Nanobody Variants Against a 4-Hydroxybenzoyl-CoA Thioesterase

The target is 4-hydroxybenzoyl-CoA thioesterase from an Acidobacteriota bacterium: MTDDFYRVNVRVHWADTDAAGVVWFGNFLRFFEEAEDELFRALGRTRMELIEDFGILMPRAEASCRFRSPARAEEVLEIGIAVESITDRRIAYKFEARERDTRRLVCEGAYRVACVSQKTFKATEFPAKLRGLFKRMDELVTAQRQDKSERGAGWA

The starting nanobody, numbered sequentially along its chain, is: QVQLQESGGGLVQPGGSLRLSCAASGFTFSSYVMSWVRQAPGEGREWVSDISGYNRAIFYADSVKGRFTIARDNVKNTLYLLMDSLKSDDTAVYYCARVPLDAIDPVEDPNTHWGQGTQVTVSS

In silico complex, binder last:
């Protein structure tokens, strides 16, 4: 059984690097959030639509990184997002960043995501209408692993 | 042929515990959302809990939160419901259900497949 990450590519831009010529460590949190955004887009939603349609915010209650090797401008990182759990109040994600071609592990991460009412800024439960989307998210992250071999057959 | 067979029901005192099981066959178990739904005498069916195919998304009805735990074993093709702190209001027939991934309401969806049910009775 291979891993169950949903994967997106991010090119490291010069502006992402620091004085040492490598990705400034805080930018990995942004790369992880970009992968989450792309996962929601694959499910037919943008982050702004989630806010507008459901009246919720999804703040990061916890965020962590473990840095394993540096990444430099013009490298392409494959950012993997895996869903550990989704409940009525929380989402738990795992992340990894790997250089696309060598598969060198660059960074590992995790988010704990809360649900907050946009109107009151108080903790709340995910609306019932979102449960279907979250159940589809579980299937989507599993299915991408299998679909990868079909798309890898040809450069287009 | 889809088959869902519940077991583990019985008579229990208030405050007691039961573990329900549902043996599934005739379909790829991990490809489906599974649910528990209950029906008290003279009442409509009440959704209790959902679990996604790979266990990542789990939801409970307000009436059972903190007391019930849903789980699945995709190797044994078995769905579970651990019921703790049982109350007389929990008395019902409990059904295992296979739910289409896109169903909005598992109880009303015509493609939901139902087990035979198992009786749970909570009385002193």
């Amino acid at each position: 059984m291979t891993d169950d990450f949903y994967r997106v590519n991010v090119r490291v831009h010069w502006a992402d690097t620091d004085a040492a010529g490598v990705v400034w460590f805080g930018n990995f949190l942004r790369f992880f959030e970009e992968a989450e955004d792309e996962l929601f887009r694959a499910l037919g939603r943008t982050r702004m639509e989630l806010i507008e349609d459901f009246g919720i915010l999804m703040p990061r209650a916890e965020a962590s990184c473990r840095f394993r090797s540096p990444a430099r401008a013009e490298e392409v990182l494959e950012i993997g997002i895996a869903v550990e759990s989704i409940t009525d109040r929380r989402i738990a994600y795992k992340f990894e960043a790997r250089e696309r071609d060598t598969r060198r592990l660059v960074c590992e991460g995790a988010y704990r995501v809360a649900c907050v009412s946009q109107k009151t800024f108080k903790a709340t439960e995910f609306p019932a209408k979102l449960r279907g989307l979250f159940k589809r998210m579980d299937e989507l992250v599993t299915a991408q692993r299998q679909d990868k071999s079909e798309r890898g057959a040809g450069w287009a | 042929q889809v088959q869902l067979q519940e077991s583990g029901g019985g008579l229990v005192q208030p405050g007691g515990s039961l573990r329900l099981s549902c043996a599934a066959s005739g379909f790829t178990f991990s490809s489906y959302v599974m649910s528990w739904v209950r029906q008290a005498p003279g009442e409509g069916r009440e959704w209790v809990s959902d679990i996604s195919g790979y266990n990542r998304a789990i939801f409970y009805a307000d009436s059972v939160k903190g007391r019930f735990t849903i789980a699945r074993d995709n190797v044994k093709n078995t769905l579970y419901l651990l019921m703790d702190s049982l109350k007389s209001d929990d008395t019902a027939v409990y059904y295992c259900a296979r739910v289409p991934l896109d169903a909005i309401d598992p109880v009303e969806d015509p493609n939901t497949h139902w087990g035979q049910g198992t009786q749970v009775t909570v009385s002193s």

All structures and binding outcomes here are computational estimates, and none has been measured.

The first step, V33D in CDR1 of the nanobody, is computed to be unfavorable. V33 rests against target K135, and although an aspartate could in principle pair with that lysine, the variant yields no reliable model of the complex. Binder D50 already forms a salt bridge with K135, so another carboxylate may gain too little to repay its loss of water. The starting design remains the incumbent.

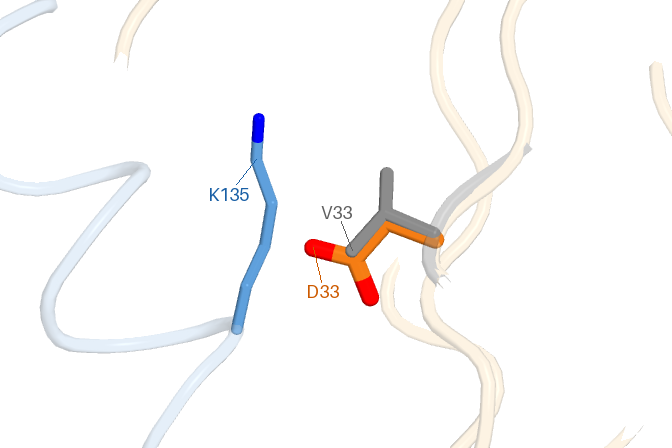
V33D is laid onto the earlier design's pose beside target K135, with the old side chain in gray, the new one in orange and the target in blue. Dashes in these pictures mark polar contacts in a single prediction; the text follows the consensus of the predictions, so the two can differ.

F59I, in CDR2, underperforms the incumbent in silico. The phenylalanine lies against target I86, T87, D88, R131, F134 and K135, spanning a strand, a loop and a helix. With isoleucine the binding geometry becomes uncertain, perhaps because a shorter, branched side chain cannot cover the same surface as a flat ring. F59 stays.

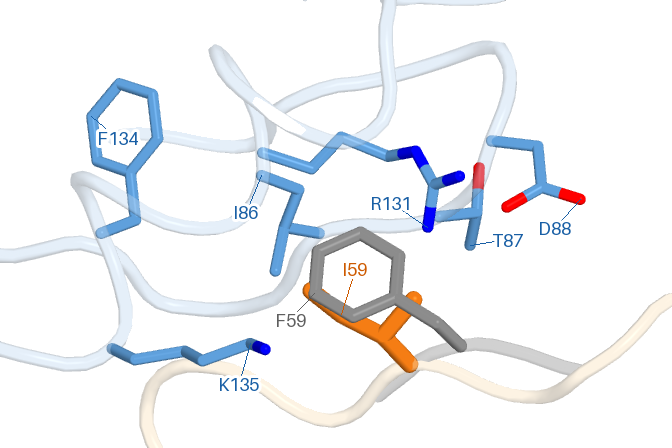
F59I is shown with target I86, T87, D88, R131, F134 and K135.

With N55G, also in CDR2, predicted affinity is higher. The asparagine only grazes target D138, whereas the glycine hydrogen-bonds to it through the backbone. Glycine allows conformations that are strained for other residues, and it plausibly lets the loop turn an amide toward the carboxylate. The N55G variant becomes the incumbent.

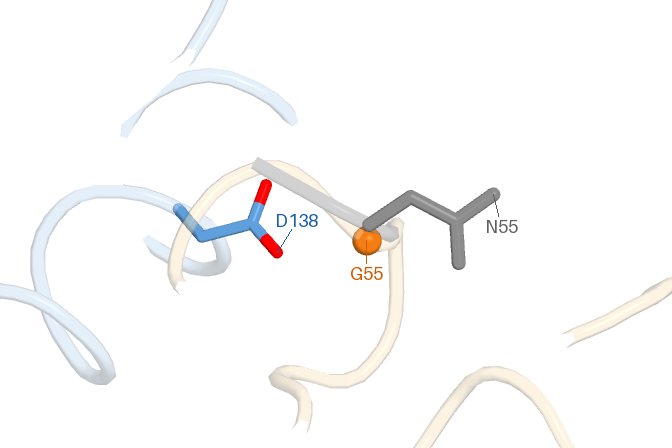
N55G is shown beside target D138.

The CDR3 mutation I104D is computed to be about neutral. Neither residue makes a lasting contact with the target, which may explain why exchanging a hydrophobic side chain for a charged one matters so little. Binder A57 loses its contact with target F134 at no evident cost. The mutation is not carried forward.

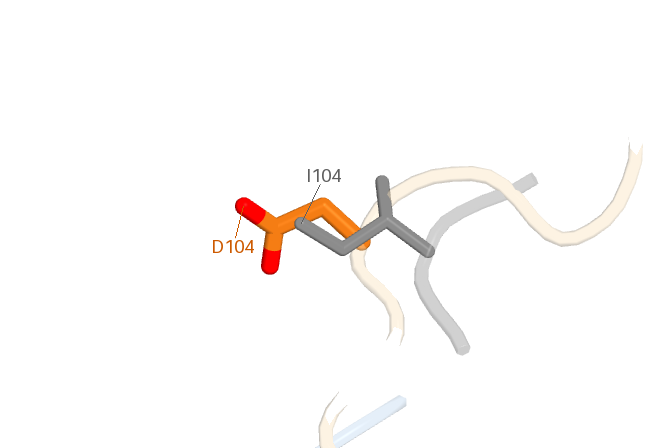
I104D is shown with no target residue close enough to be drawn.

S52N, in CDR2, is predicted to weaken binding. The serine touches target K135 and D138 and hydrogen-bonds to the latter; asparagine keeps the K135 contact and the bond but no longer packs against D138. Nearby, binder Y54 and G55 lose their backbone hydrogen bonds to D138, and Y54 its packing there, while binder R56 gains a contact with target E84. The larger amide seems to displace the loop from the aspartate, and S52 is retained.

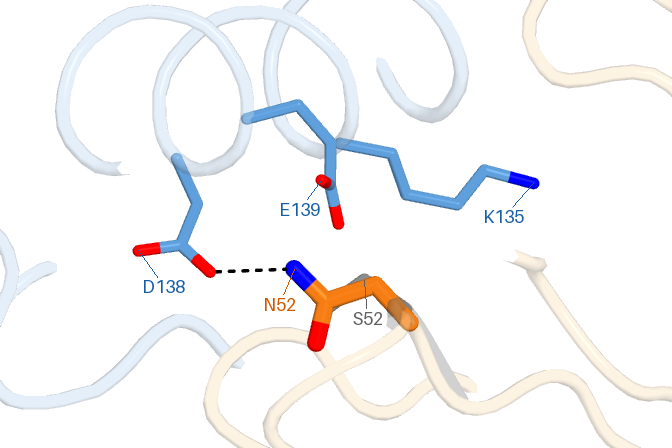
S52N is shown with target K135, D138 and E139.

In the same loop, Y54L is computed to be strongly unfavorable. The tyrosine sits against target D138 and T142 and bonds to D138 through its backbone, but the leucine variant cannot be placed on the target with confidence. Since leucine offers the same backbone groups, the loss probably stems from the side chain, which lacks both the ring and the polar tip. The incumbent stands.

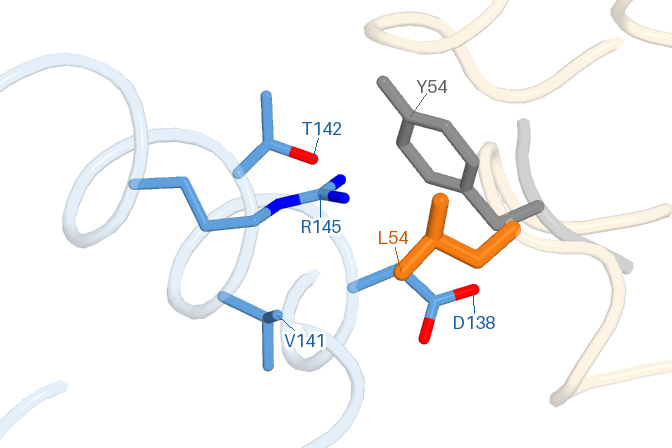
Y54L is shown with target D138, V141, T142 and R145.

Predicted affinity is much lower with A57G, another CDR2 mutation. The alanine nestles among target I86, F134 and K135, and without its methyl group no dependable complex emerges. Glycine may leave a gap in this largely nonpolar patch, or make the loop too flexible. A57 is kept.

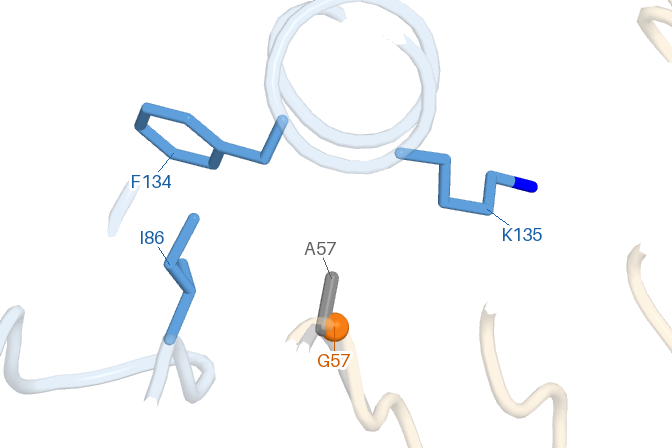
A57G is laid onto the earlier design's pose, with target I86, F134 and K135.

G55R, in CDR2, underperforms the incumbent by a wide margin in silico. The glycine supplies a backbone hydrogen bond to target D138, and the arginine variant finds no convincing binding mode despite a charge complementary to that aspartate. As asparagine also ranks below glycine, this position appears to need backbone freedom or space more than a polar side chain. G55 remains.

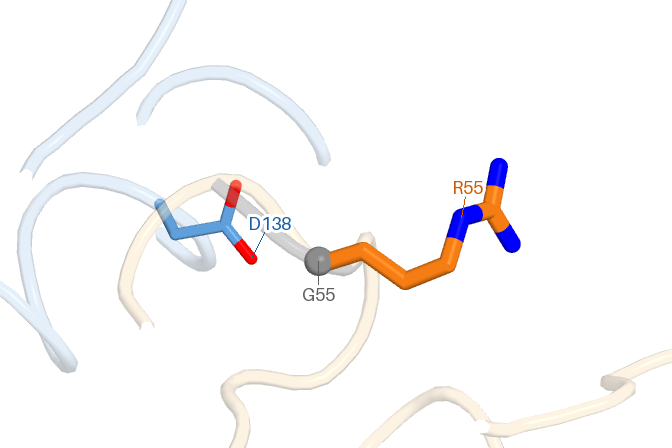
G55R is shown beside target D138.

The CDR1 mutation V33S is predicted to strengthen binding greatly. Serine touches target K135 as valine does, and binder F59 ceases to contact that lysine, so the contacts do not explain the gain. One reading that also fits V33D is that a small, polar but uncharged residue best suits the surroundings of the salt bridge between binder D50 and target K135. The incumbent is now V33S/N55G.

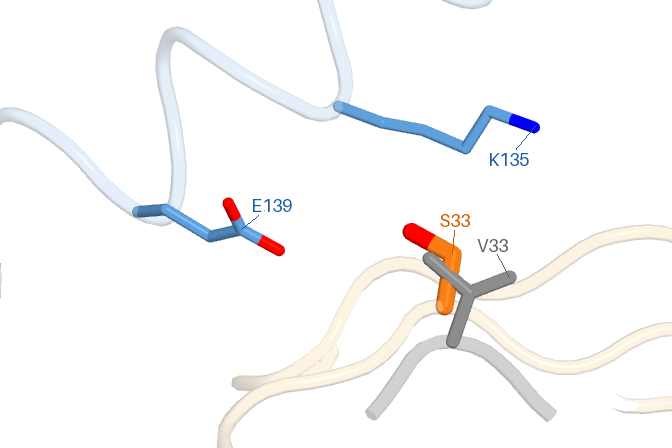
V33S is shown with target K135 and E139.

On this background, Y54R in CDR2 gives a lower predicted affinity. In the incumbent, the tyrosine hydrogen-bonds to target Q146 besides contacting D138 and T142. Arginine gives up Q146 and T142, but forms salt bridges with target D4 and D138 and touches V141, while the loop backbone gains hydrogen bonds to target E139. Meanwhile binder R56, though newly touching target E84, loses its salt bridge to D138 and its bond to T142, and binder A57 parts from target F134. The new arginine may compete with R56 for the same acidic site, displacing interactions worth more than those it adds. Y54 stays.

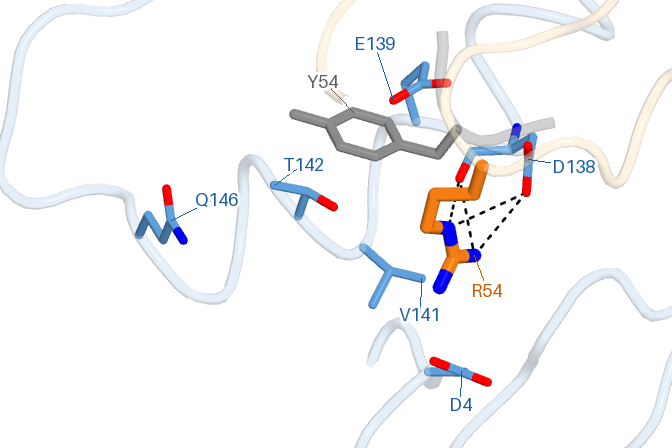
Y54R is shown with target D4, D138, E139, V141, T142 and Q146.

F59Y adds a hydroxyl to a CDR2 ring and is computed to be highly unfavorable. Tyrosine still meets target T87, D88 and R131 and picks up K135, but it loses I86 and F134, and binder A57 also loses F134. The hydroxyl probably shifts the ring away from these hydrophobic residues. Together with F59I, this suggests a need for a side chain that is both flat and nonpolar, and phenylalanine is retained.

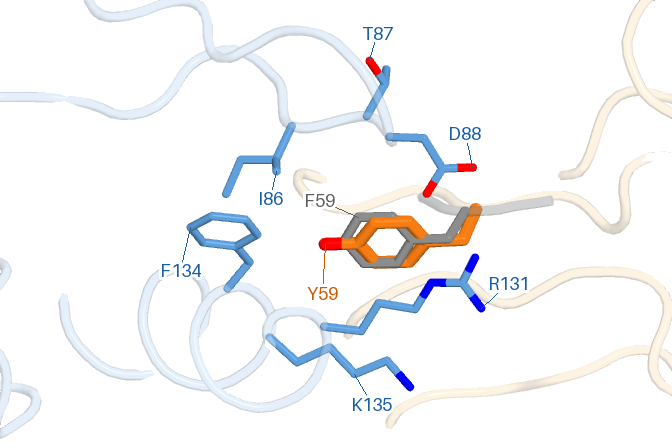
F59Y is shown with target I86, T87, D88, R131, F134 and K135.

The next step, Y54T, is predicted to weaken binding substantially. Threonine still lies against target D138 and T142 and hydrogen-bonds to D138, but the tyrosine's bond to Q146 and its backbone bond to D138 are gone. Elsewhere in CDR2, G55 loses its bond to target D138, R56 its bond to T142, and A57 its contact with F134. With leucine and arginine also ranking lower, tyrosine seems to help seat the whole loop. The incumbent is unchanged.

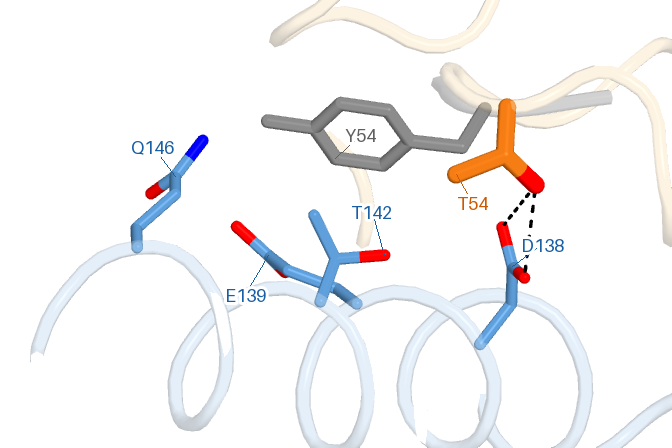
Y54T is shown with target D138, E139, T142 and Q146.

R56Y, in CDR2, underperforms severely in silico. The arginine forms salt bridges with target D4 and D138 and hydrogen-bonds to T142 and to the backbones of V83 and D138, while its main chain pairs with that of target I86. The tyrosine variant has no well-defined placement. A neutral, rigid ring presumably cannot replace a cationic group that donates hydrogen bonds in several directions, and R56 is kept.

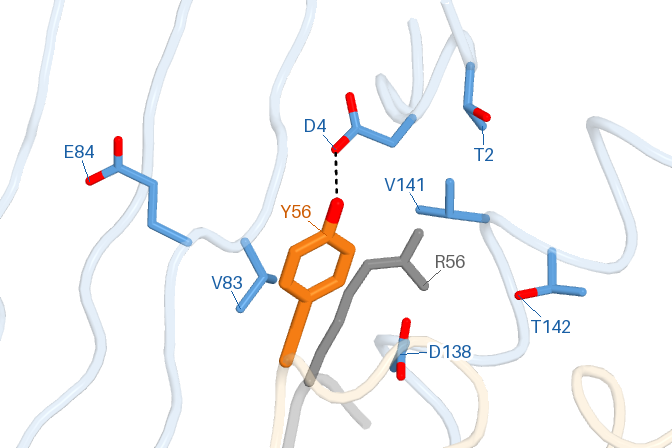
R56Y is shown with target residues including D4, V83, D138 and T142.

A57N, at the neighboring position, lowers predicted affinity sharply. Where alanine fits against target I86, F134 and K135, asparagine gives no trustworthy model of the complex. Its amide is likely too large or too polar for that space, and the mutation is dropped.

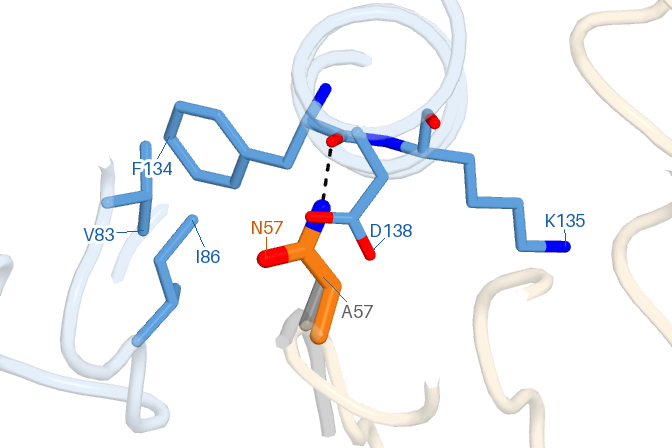
A57N is shown with target V83, I86, F134, K135 and D138.

The CDR2 mutation S52P is computed to be very unfavorable. Serine contacts target K135 and hydrogen-bonds to D138, whereas the proline variant cannot be positioned reliably. Proline removes the hydroxyl and constrains the backbone, so, like asparagine, it may disturb the fit of the loop around D138. S52 remains.

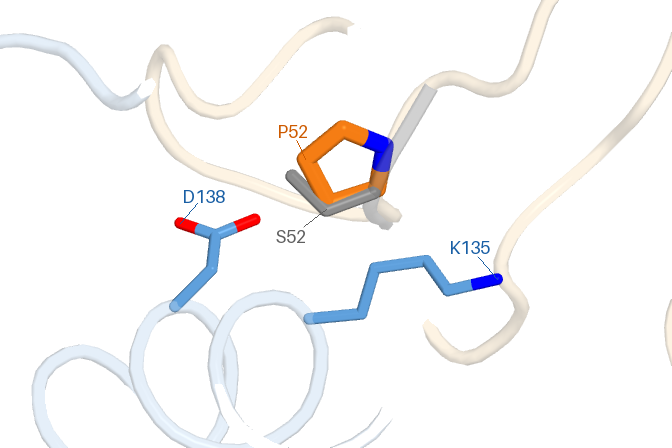
S52P is laid onto the earlier design's pose, with target K135 and D138.

A57M, in CDR2, is predicted to weaken binding markedly. Methionine is chemically suited to target I86 and F134, which alanine touches along with K135, yet the variant settles into no credible binding mode. Read alongside glycine and asparagine, this points to a space that rewards a methyl group and admits little more. The incumbent keeps A57.

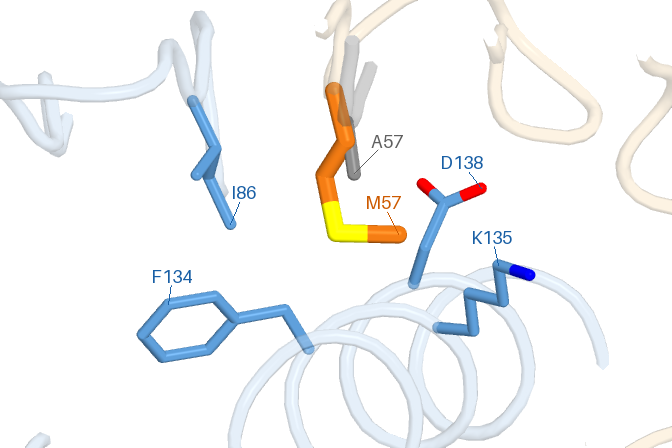
A57M is shown with target I86, F134, K135 and D138.

With Y32H in CDR1, predicted affinity is essentially unchanged. Neither ring engages the target consistently, so the position probably contributes little to the interface. The mutation is not adopted.

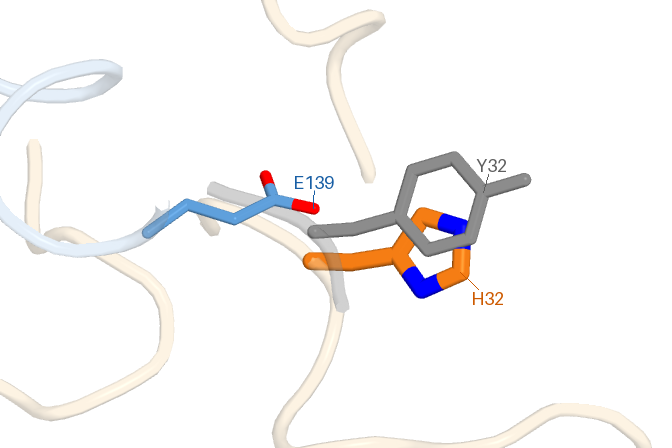
Y32H is shown with target E139.

The best design in the series is V33S/N55G, which far outperforms the starting nanobody in silico, with an interface predicted at moderate confidence. Its sequence is: QVQLQESGGGLVQPGGSLRLSCAASGFTFSSYSMSWVRQAPGEGREWVSDISGYGRAIFYADSVKGRFTIARDNVKNTLYLLMDSLKSDDTAVYYCARVPLDAIDPVEDPNTHWGQGTQVTVSS

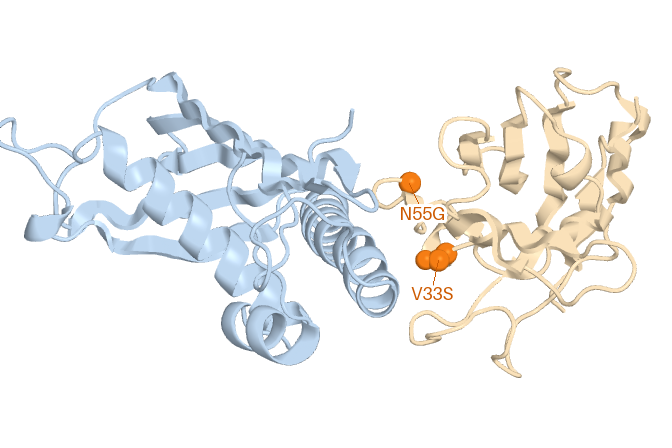
The whole final complex is shown with the target in pale blue, the binder in pale orange and the side chains that differ from the start as orange spheres.

Against this target, the predictions favor a binder whose CDR2 closes around target D138 and pairs its backbone with target I86. On the binder, that means serine at 52, tyrosine at 54 and glycine at 55 to hydrogen-bond to the aspartate, the latter two through the backbone, and arginine at 56 to bridge it to target D4. Alanine at 57 and phenylalanine at 59 cover the hydrophobic target residues I86 and F134, while a small, neutral serine is preferred at 33, beside target K135. Modelled salt bridges from binder D50 to target K135, and from binder K65 to target D88 and E125, also line the interface, although no mutation tests them.

The predictions disfavor an acid at binder position 33, asparagine or proline at 52, a side chain at 55, anything smaller or larger than alanine at 57, and every replacement tried for Y54, R56 and F59. They are indifferent to the mutations at 32 and 104. Charge that merely looks complementary, as in V33D, Y54R and G55R, is computed to be less useful than preserving the close fit of CDR2.